Engineer: The target is a nuclear transport factor 2 family protein from Variovorax: MEQQTSDMACSRDAYEGVFALVDVYFQSIYTGNAEALRSTFDPKCRLFADVDGSRYEKSVDEYVQGVANRKSPRGLGEPFRMQAIGVEVLGAIALVRTRQLMLGFDYRDYLTLVRRDGQWLIASKTFVNVASAESSASPAR

The starting design is a 92-residue minibinder: MKKKSVKKIIKLVRKVVKREEDNPDVADAIEQLYEVLDELEEVVDESDDDDDEEDQEEIRNLLITIYFILRRSKDNPAFQAAAQAVMDVLFQ

Co-folded model of the target and the binder:
């Protein structure tokens, strides 16, 4: 007869926390707010991508500095075109897939999140520009 | 999720979008919502079985996308109410 109302509320609260983090992540990229963007990452997070056929690996500091050093999508007058397209929460970890149409690119992110001290943080980011991935790599299919 | 519940939420969100379609503060969100609602309705209409895990995952993710678009308009009460209704379906 035990109703697990607290488990249901905790699950919904966890999703709301993830959604709030992803909101800050998107808005920070859209506006070019490097300090807000930094706050969404675990400081030890590594970023991996395949960009135009070149693989790279960056620290959070390197990534957010790059964001600060280029014109933001908002600064260029672009519409906001960023969405989560997949979200899974399991206890204190989460997976988020995103799509960001910005700066002439179609970015897809795979984000892993951890919850630490009541705060969700991005623990890893891998991403690709879809058009660049298709043009610079011939899939072995 | 039950196909009936998803169809009801699609109708609710379409009504909200229609009522707000002349509001310039949410014009971009409305354009995106029409696109995602069309995609969601197509998946739901093509789904023969509520137990198909791939269809259910896609429906869930499309509802999450709709939720994100609606919640961005923090000062629009109709969109915030619709966002809450979408969350209720996701966690029913």
């Amino acid at each position: 007869m035990e109703q697990q109302t607290s488990d249901m509320a905790c699950s919904r609260d966890a999703y709301e926390g993830v959604f709030a983090l992803v909101d800050v992540y998107f808005q920070s990229i859209y506006t070019g707010n490097a300090e807000a963007l930094r706050s969404t990452f675990d400081p030890k997070c590594r970023l991996f991508a395949d960009v135009d056929g070149s693989r790279y690996e960056k620290s959070v500091d390197e990534y957010v500095q790059g964001v600060a050093n280029r014109k933001s999508p908002r600064g260029l007058g672009e519409p906001f075109r960023m969405q989560a397209i997949g979200v899974e929460v399991l206890g204190a970890i989460a997976l988020v897939r995103t799509r960001q149409l910005m700066l002439g690119f179609d970015y897809r992110d795979y984000l892993t999140l951890v919850r630490r001290d009541g705060q969700w943080l991005i623990a890893s980011k891998t991403f690709v520009n879809v058009a660049s991935a298709e043009s610079s790599a011939s899939p072995a299919r | 999720m039950k196909k009936k519940s998803v169809k009801k939420i699609i109708k609710l969100v379409r009504k909200v979008v229609k009522r707000e379609e002349d509001n310039p503060d949410v014009a971009d969100a409305i354009e995106q919502l029409y696109e995602v609602l069309d995609e969601l309705e197509e998946v739901v209409d093509e789904s023969d079985d509520d137990d198909d895990e791939e269809d259910q995952e896609e429906i869930r993710n499309l509802l999450i996308t709709i939720y994100f678009i609606l919640r961005r308009s923090k000062d629009n009460p109709a969109f915030q109410a619709a966002a809450q209704a979408v969350m209720d379906v996701l966690f029913q």

Where do they meet?

Analyst: Binder helix 3 lies across target Tyr15, Phe19 and Val22, on a helix, and the strand from Gln83 to Val87. Binder helix 2 meets target Phe80 and Arg81, while helix 4 covers the area around target Arg12. All structures and binding outcomes here are computed predictions, not measurements. Each change is made to the template, the best design so far.

Engineer: What does Arg71Leu do in helix 3?

Analyst: Predicted affinity is about the same, so the template stays. Arginine forms a salt bridge with target Asp23, whereas leucine finds no lasting partner. That bridge appears dispensable.

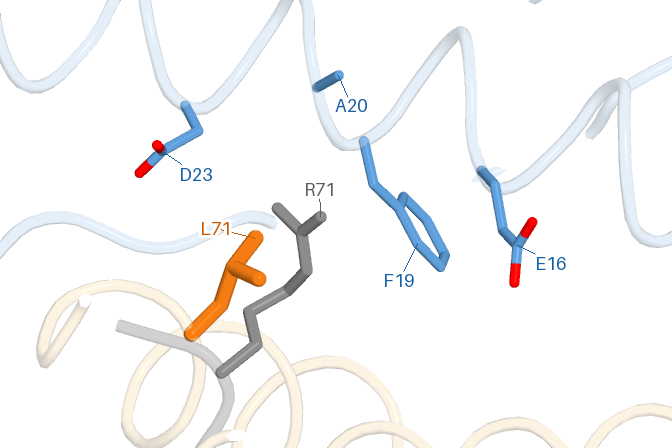
Arg71Leu, with the old side chain gray, the new one orange, and target Glu16, Phe19, Ala20 and Asp23 blue. In every panel, a dashed line is a polar contact in that particular model; the text follows the consensus of the predictions, so the two can differ.

Engineer: And Met87Glu, in helix 4?

Analyst: It is expected to reduce affinity. Methionine rests against target Arg12, Glu16 and Phe19; glutamate only forms a salt bridge with Arg12. The new charge pair probably cannot repay the lost nonpolar packing.

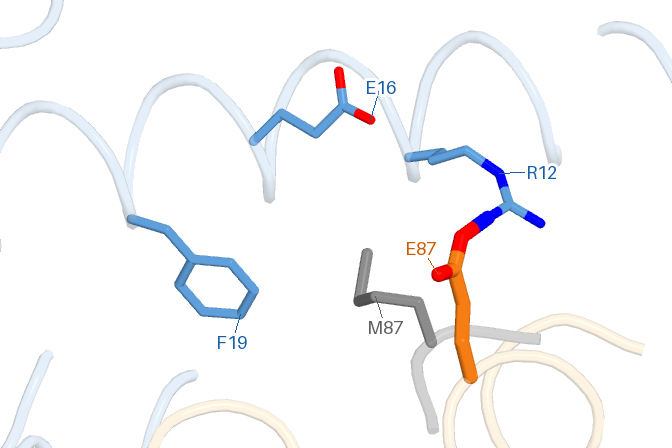
Met87Glu beside target Arg12, Glu16 and Phe19.

Engineer: How does Asn61Leu fare in helix 3?

Analyst: It is inferior by the score. Both side chains lie against target Ile85 and Gly86, though binder Asp28 loses its salt bridge to target Arg81. A polar group may suit this spot beside the strand backbone better than a hydrocarbon.

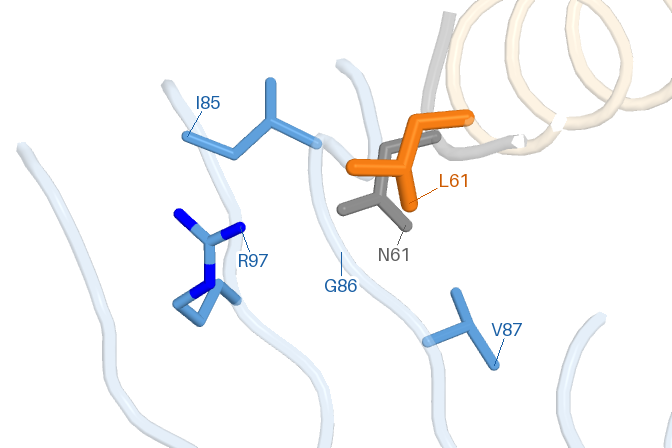
Asn61Leu with target Ile85, Gly86, Val87 and Arg97.

Engineer: What about Asn61Phe?

Analyst: Predicted affinity is far lower, and the binder can no longer be placed reliably. The ring may be too bulky for asparagine's place against target Ile85 and Gly86.

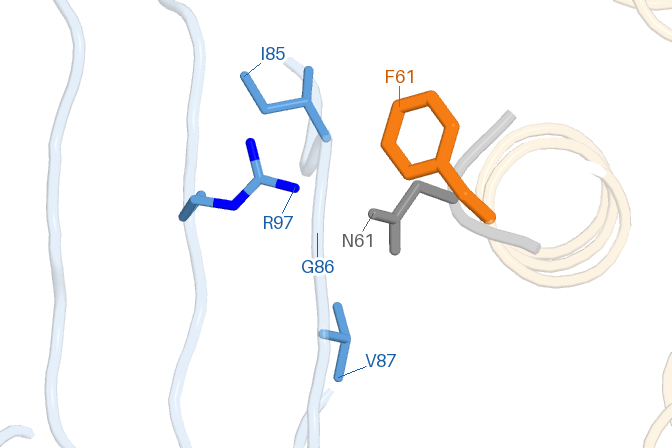
Asn61Phe near target Ile85, Gly86, Val87 and Arg97.

Engineer: What happens with Ile64Trp, a turn along the helix?

Analyst: It is roughly level by the score and is not kept. Isoleucine touches target Phe19 and Val87; tryptophan touches Tyr15 and Phe19. Binder Met87 also loses contact with target Glu16 and Phe19, so gains and losses may cancel.

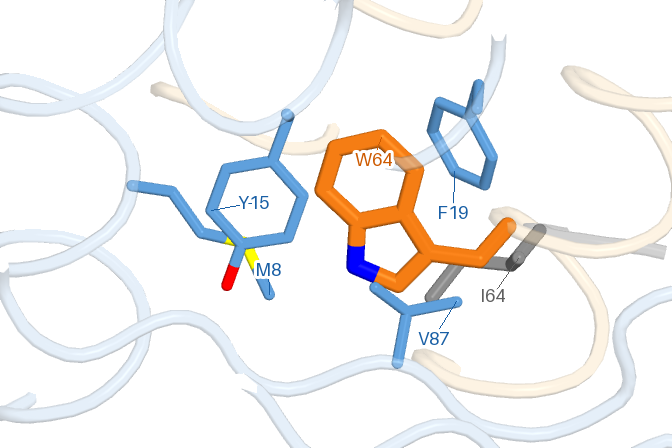
Ile64Trp among target Met8, Tyr15, Phe19 and Val87.

Engineer: And Asn61Trp?

Analyst: It is predicted to weaken binding greatly. As with phenylalanine, no dependable bound arrangement emerges, again suggesting too little room where asparagine meets the target strand.

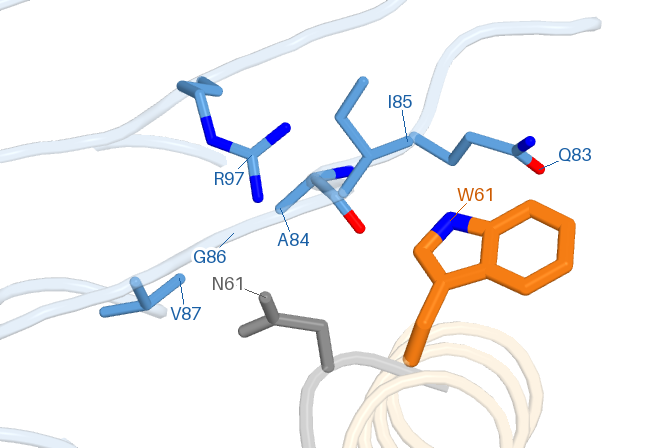
Asn61Trp alongside target Gln83 through Val87 and Arg97.

Engineer: How does Asn61Asp compare?

Analyst: Predicted affinity is essentially unchanged, and asparagine stays. Aspartate still touches target Ile85, gives up Gly86 and forms a salt bridge with Arg97. Being small and polar seems to matter more here than being charged.

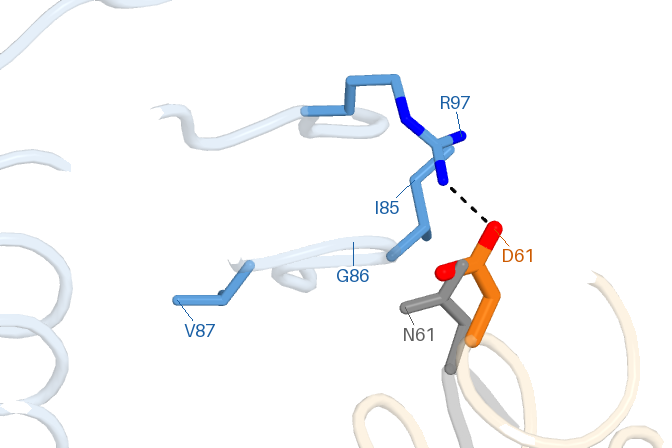
Asn61Asp with target Ile85, Gly86, Val87 and Arg97.

Engineer: What does the round with Asp88Tyr, in helix 4, show?

Analyst: Predicted affinity is lower. Aspartate pairs with the positive charge of target Arg12, while neutral tyrosine makes no persistent contact. This salt bridge seems to contribute.

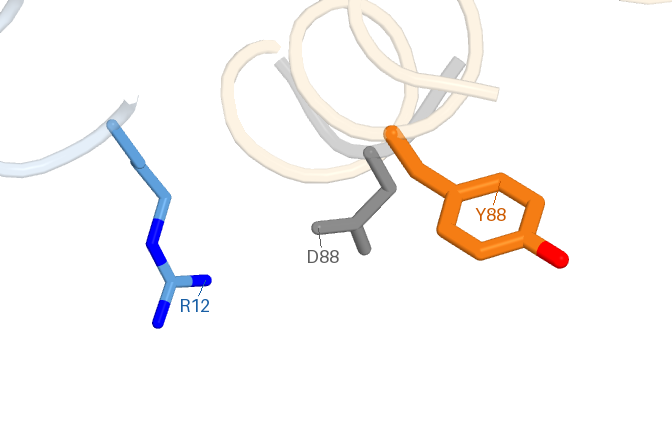
Asp88Tyr opposite target Arg12.

Engineer: What about Gln32Met, in helix 2?

Analyst: It is expected to enhance affinity, and this design becomes the template. Glutamine hydrogen-bonds to the backbone of target Phe80 and leans on Arg81. Methionine fits against Phe80, Arg81 and Gln83, while binder Asp28 takes over the backbone bond. The flexible nonpolar chain plausibly adds packing without leaving that backbone unpaired, although binder Met87 loses touch with target Glu16 and Phe19.

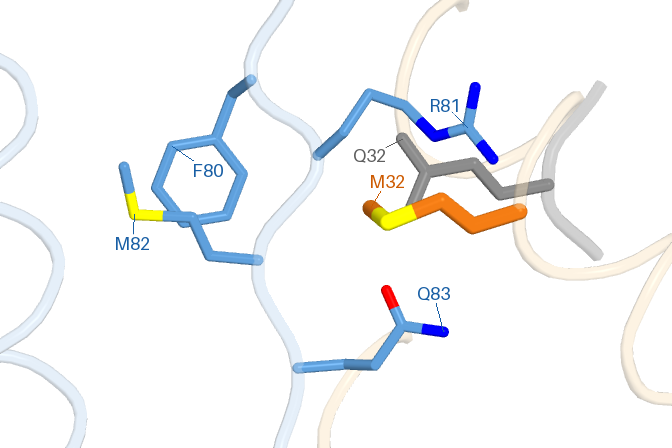
Gln32Met beside target Phe80, Arg81, Met82 and Gln83.

Engineer: On that template, what does Met87Leu do?

Analyst: Predicted affinity hardly moves, so methionine remains. Either residue touches only target Arg12 here, and one nonpolar chain apparently substitutes for the other.

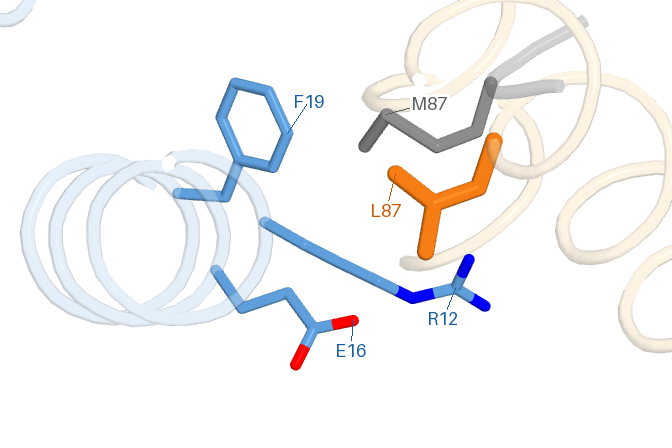
Met87Leu with target Arg12, Glu16 and Phe19.

Engineer: And Phe68Asn, in helix 3?

Analyst: It is far inferior by the score. In this template the ring spans target Phe19, Val22, Asp23, Phe26, Gln83 and Ala84; asparagine reaches only Phe19. A polar amide probably pays heavily for shedding water on this largely hydrophobic patch.

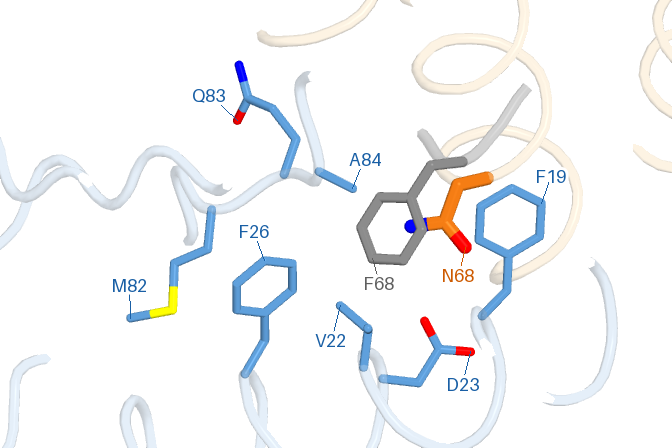
Phe68Asn facing target Phe19, Val22, Asp23, Phe26 and Met82 through Ala84.

Engineer: How about Phe91Tyr, in helix 4?

Analyst: That is predicted to weaken binding. Phenylalanine contacts target Met8, Ser11, Arg12 and Tyr15, while tyrosine retains just Arg12 and Tyr15. The bridge from binder Arg71 to target Asp23 also goes. The added hydroxyl may be awkward to accommodate.

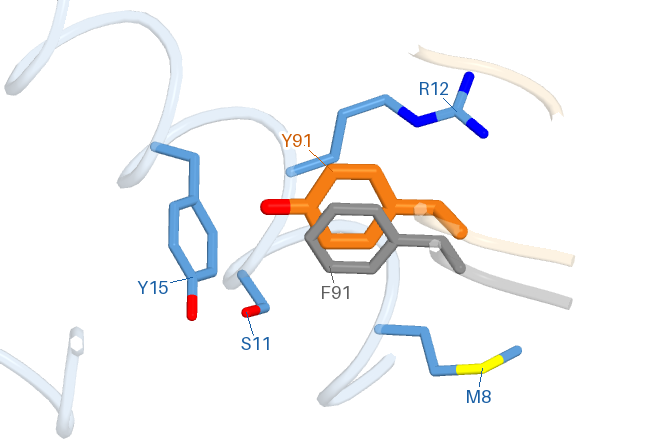
Phe91Tyr among target Met8, Ser11, Arg12 and Tyr15.

Engineer: What comes of Ile69Leu, in helix 3?

Analyst: Predicted affinity is lower. Isoleucine sits against target Gln83, which leucine only grazes. Nearby, binder Arg72 trades its links to target Asp23 and Gln27 for a hydrogen bond to the Met82 backbone. Since the two residues are isomers, branching is the likely cause.

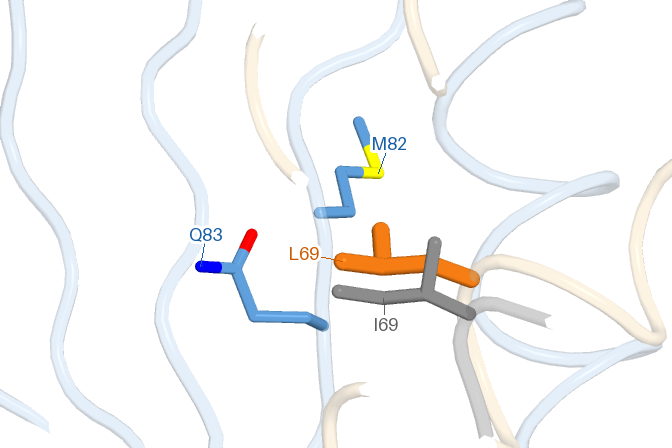
Ile69Leu next to target Met82 and Gln83.

Engineer: And Phe68Leu?

Analyst: It is predicted to strengthen binding greatly, and it joins Gln32Met in the template. Of the ring's broad contacts, leucine keeps only target Phe19. Binder Met87 regains target Glu16 and Phe19, while binder Tyr67 and Arg71 lose their polar links to Glu16. The contacts alone do not explain so large a gain. Perhaps a smaller side chain lets the helices settle better, provided it is hydrophobic, which asparagine is not.

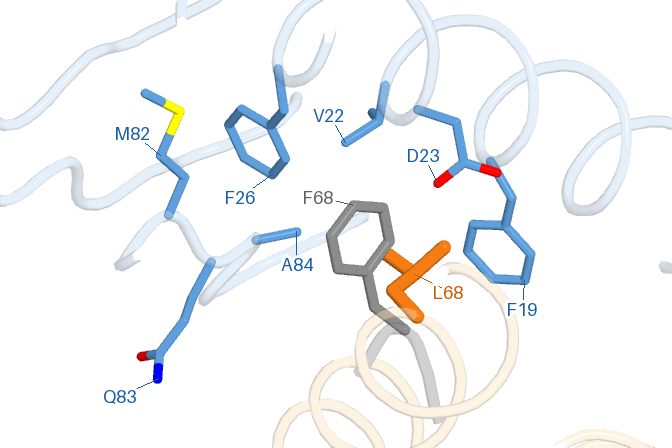
Phe68Leu facing target Phe19, Val22, Asp23, Phe26 and Met82 through Ala84.

Engineer: What does Met87Leu do with Leu68 in place?

Analyst: It is again about even by the score and is not adopted. Methionine now reaches target Arg12, Glu16 and Phe19, and leucine only Arg12, while binder Arg71 regains a bridge to Glu16. This suggests that nonpolar character matters more at 87 than reach, and that methionine's recovered contacts do not account for the previous round.

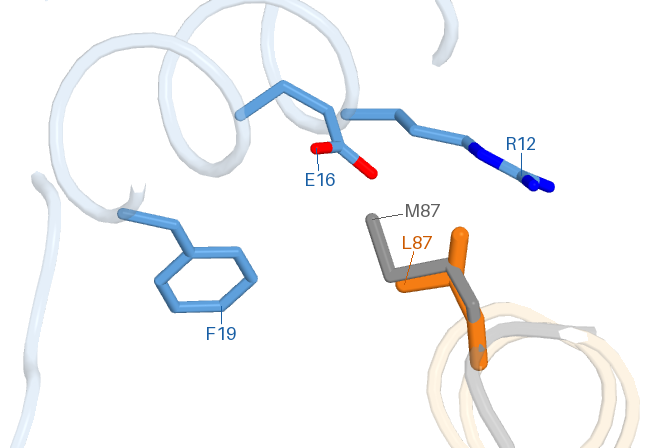
Met87Leu near target Arg12, Glu16 and Phe19.

Engineer: How does Phe91Trp fare?

Analyst: Predicted affinity is similar, so the template stands. Phenylalanine now touches target Arg12 and Tyr15, and tryptophan adds Met8 and Ser11. The larger ring seems to fit, but its wider contact brings no clear benefit.

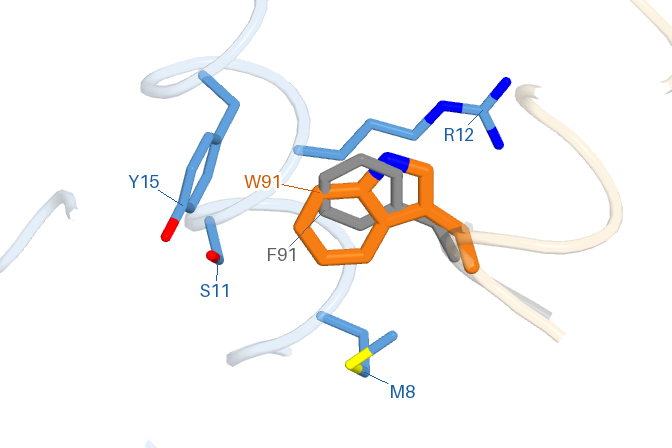
Phe91Trp among target Met8, Ser11, Arg12 and Tyr15.

Engineer: Which design is best overall?

Analyst: The one carrying Gln32Met/Phe68Leu, which has a confidently modelled interface and is far superior to the start by the score: MKKKSVKKIIKLVRKVVKREEDNPDVADAIEMLYEVLDELEEVVDESDDDDDEEDQEEIRNLLITIYLILRRSKDNPAFQAAAQAVMDVLFQ

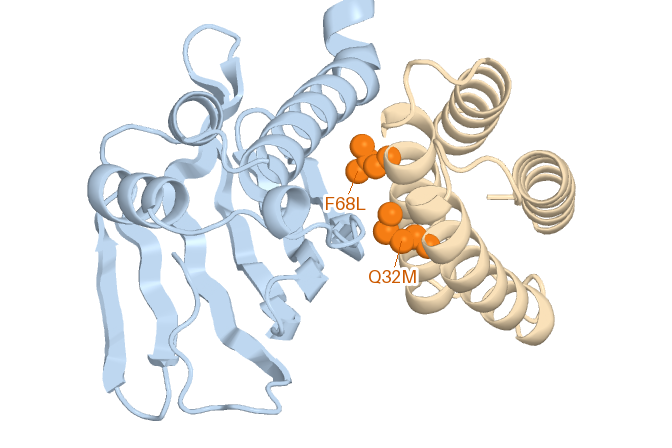
The final complex, with the target pale blue, the binder pale orange and the Gln32Met/Phe68Leu side chains as orange spheres.

Engineer: What does this target want from a binder?

Analyst: The predictions favor a hydrophobic center around target Phe19, supplied by binder Ile64, Tyr67, Leu68 and Met87. Leucine is much the best residue tried at 68, while 64 tolerates tryptophan and 87 tolerates leucine. On one flank, they favor methionine at 32 against target Phe80, Arg81 and Gln83. On the other, they favor aspartate at 88 paired with target Arg12, and phenylalanine or tryptophan at 91 against target Arg12 and Tyr15.

Along the target strand, binder position 61 does best small and polar, and 69 does better with isoleucine than leucine. Binder Arg60 and Thr65 hydrogen-bond to that strand's backbone, though no round tests them.

The predictions argue against leucine or especially aromatic bulk at 61, asparagine at 68, glutamate at 87, and tyrosine at 88 or 91. Throughout, they favor a suitable size and polarity over simply adding contacts.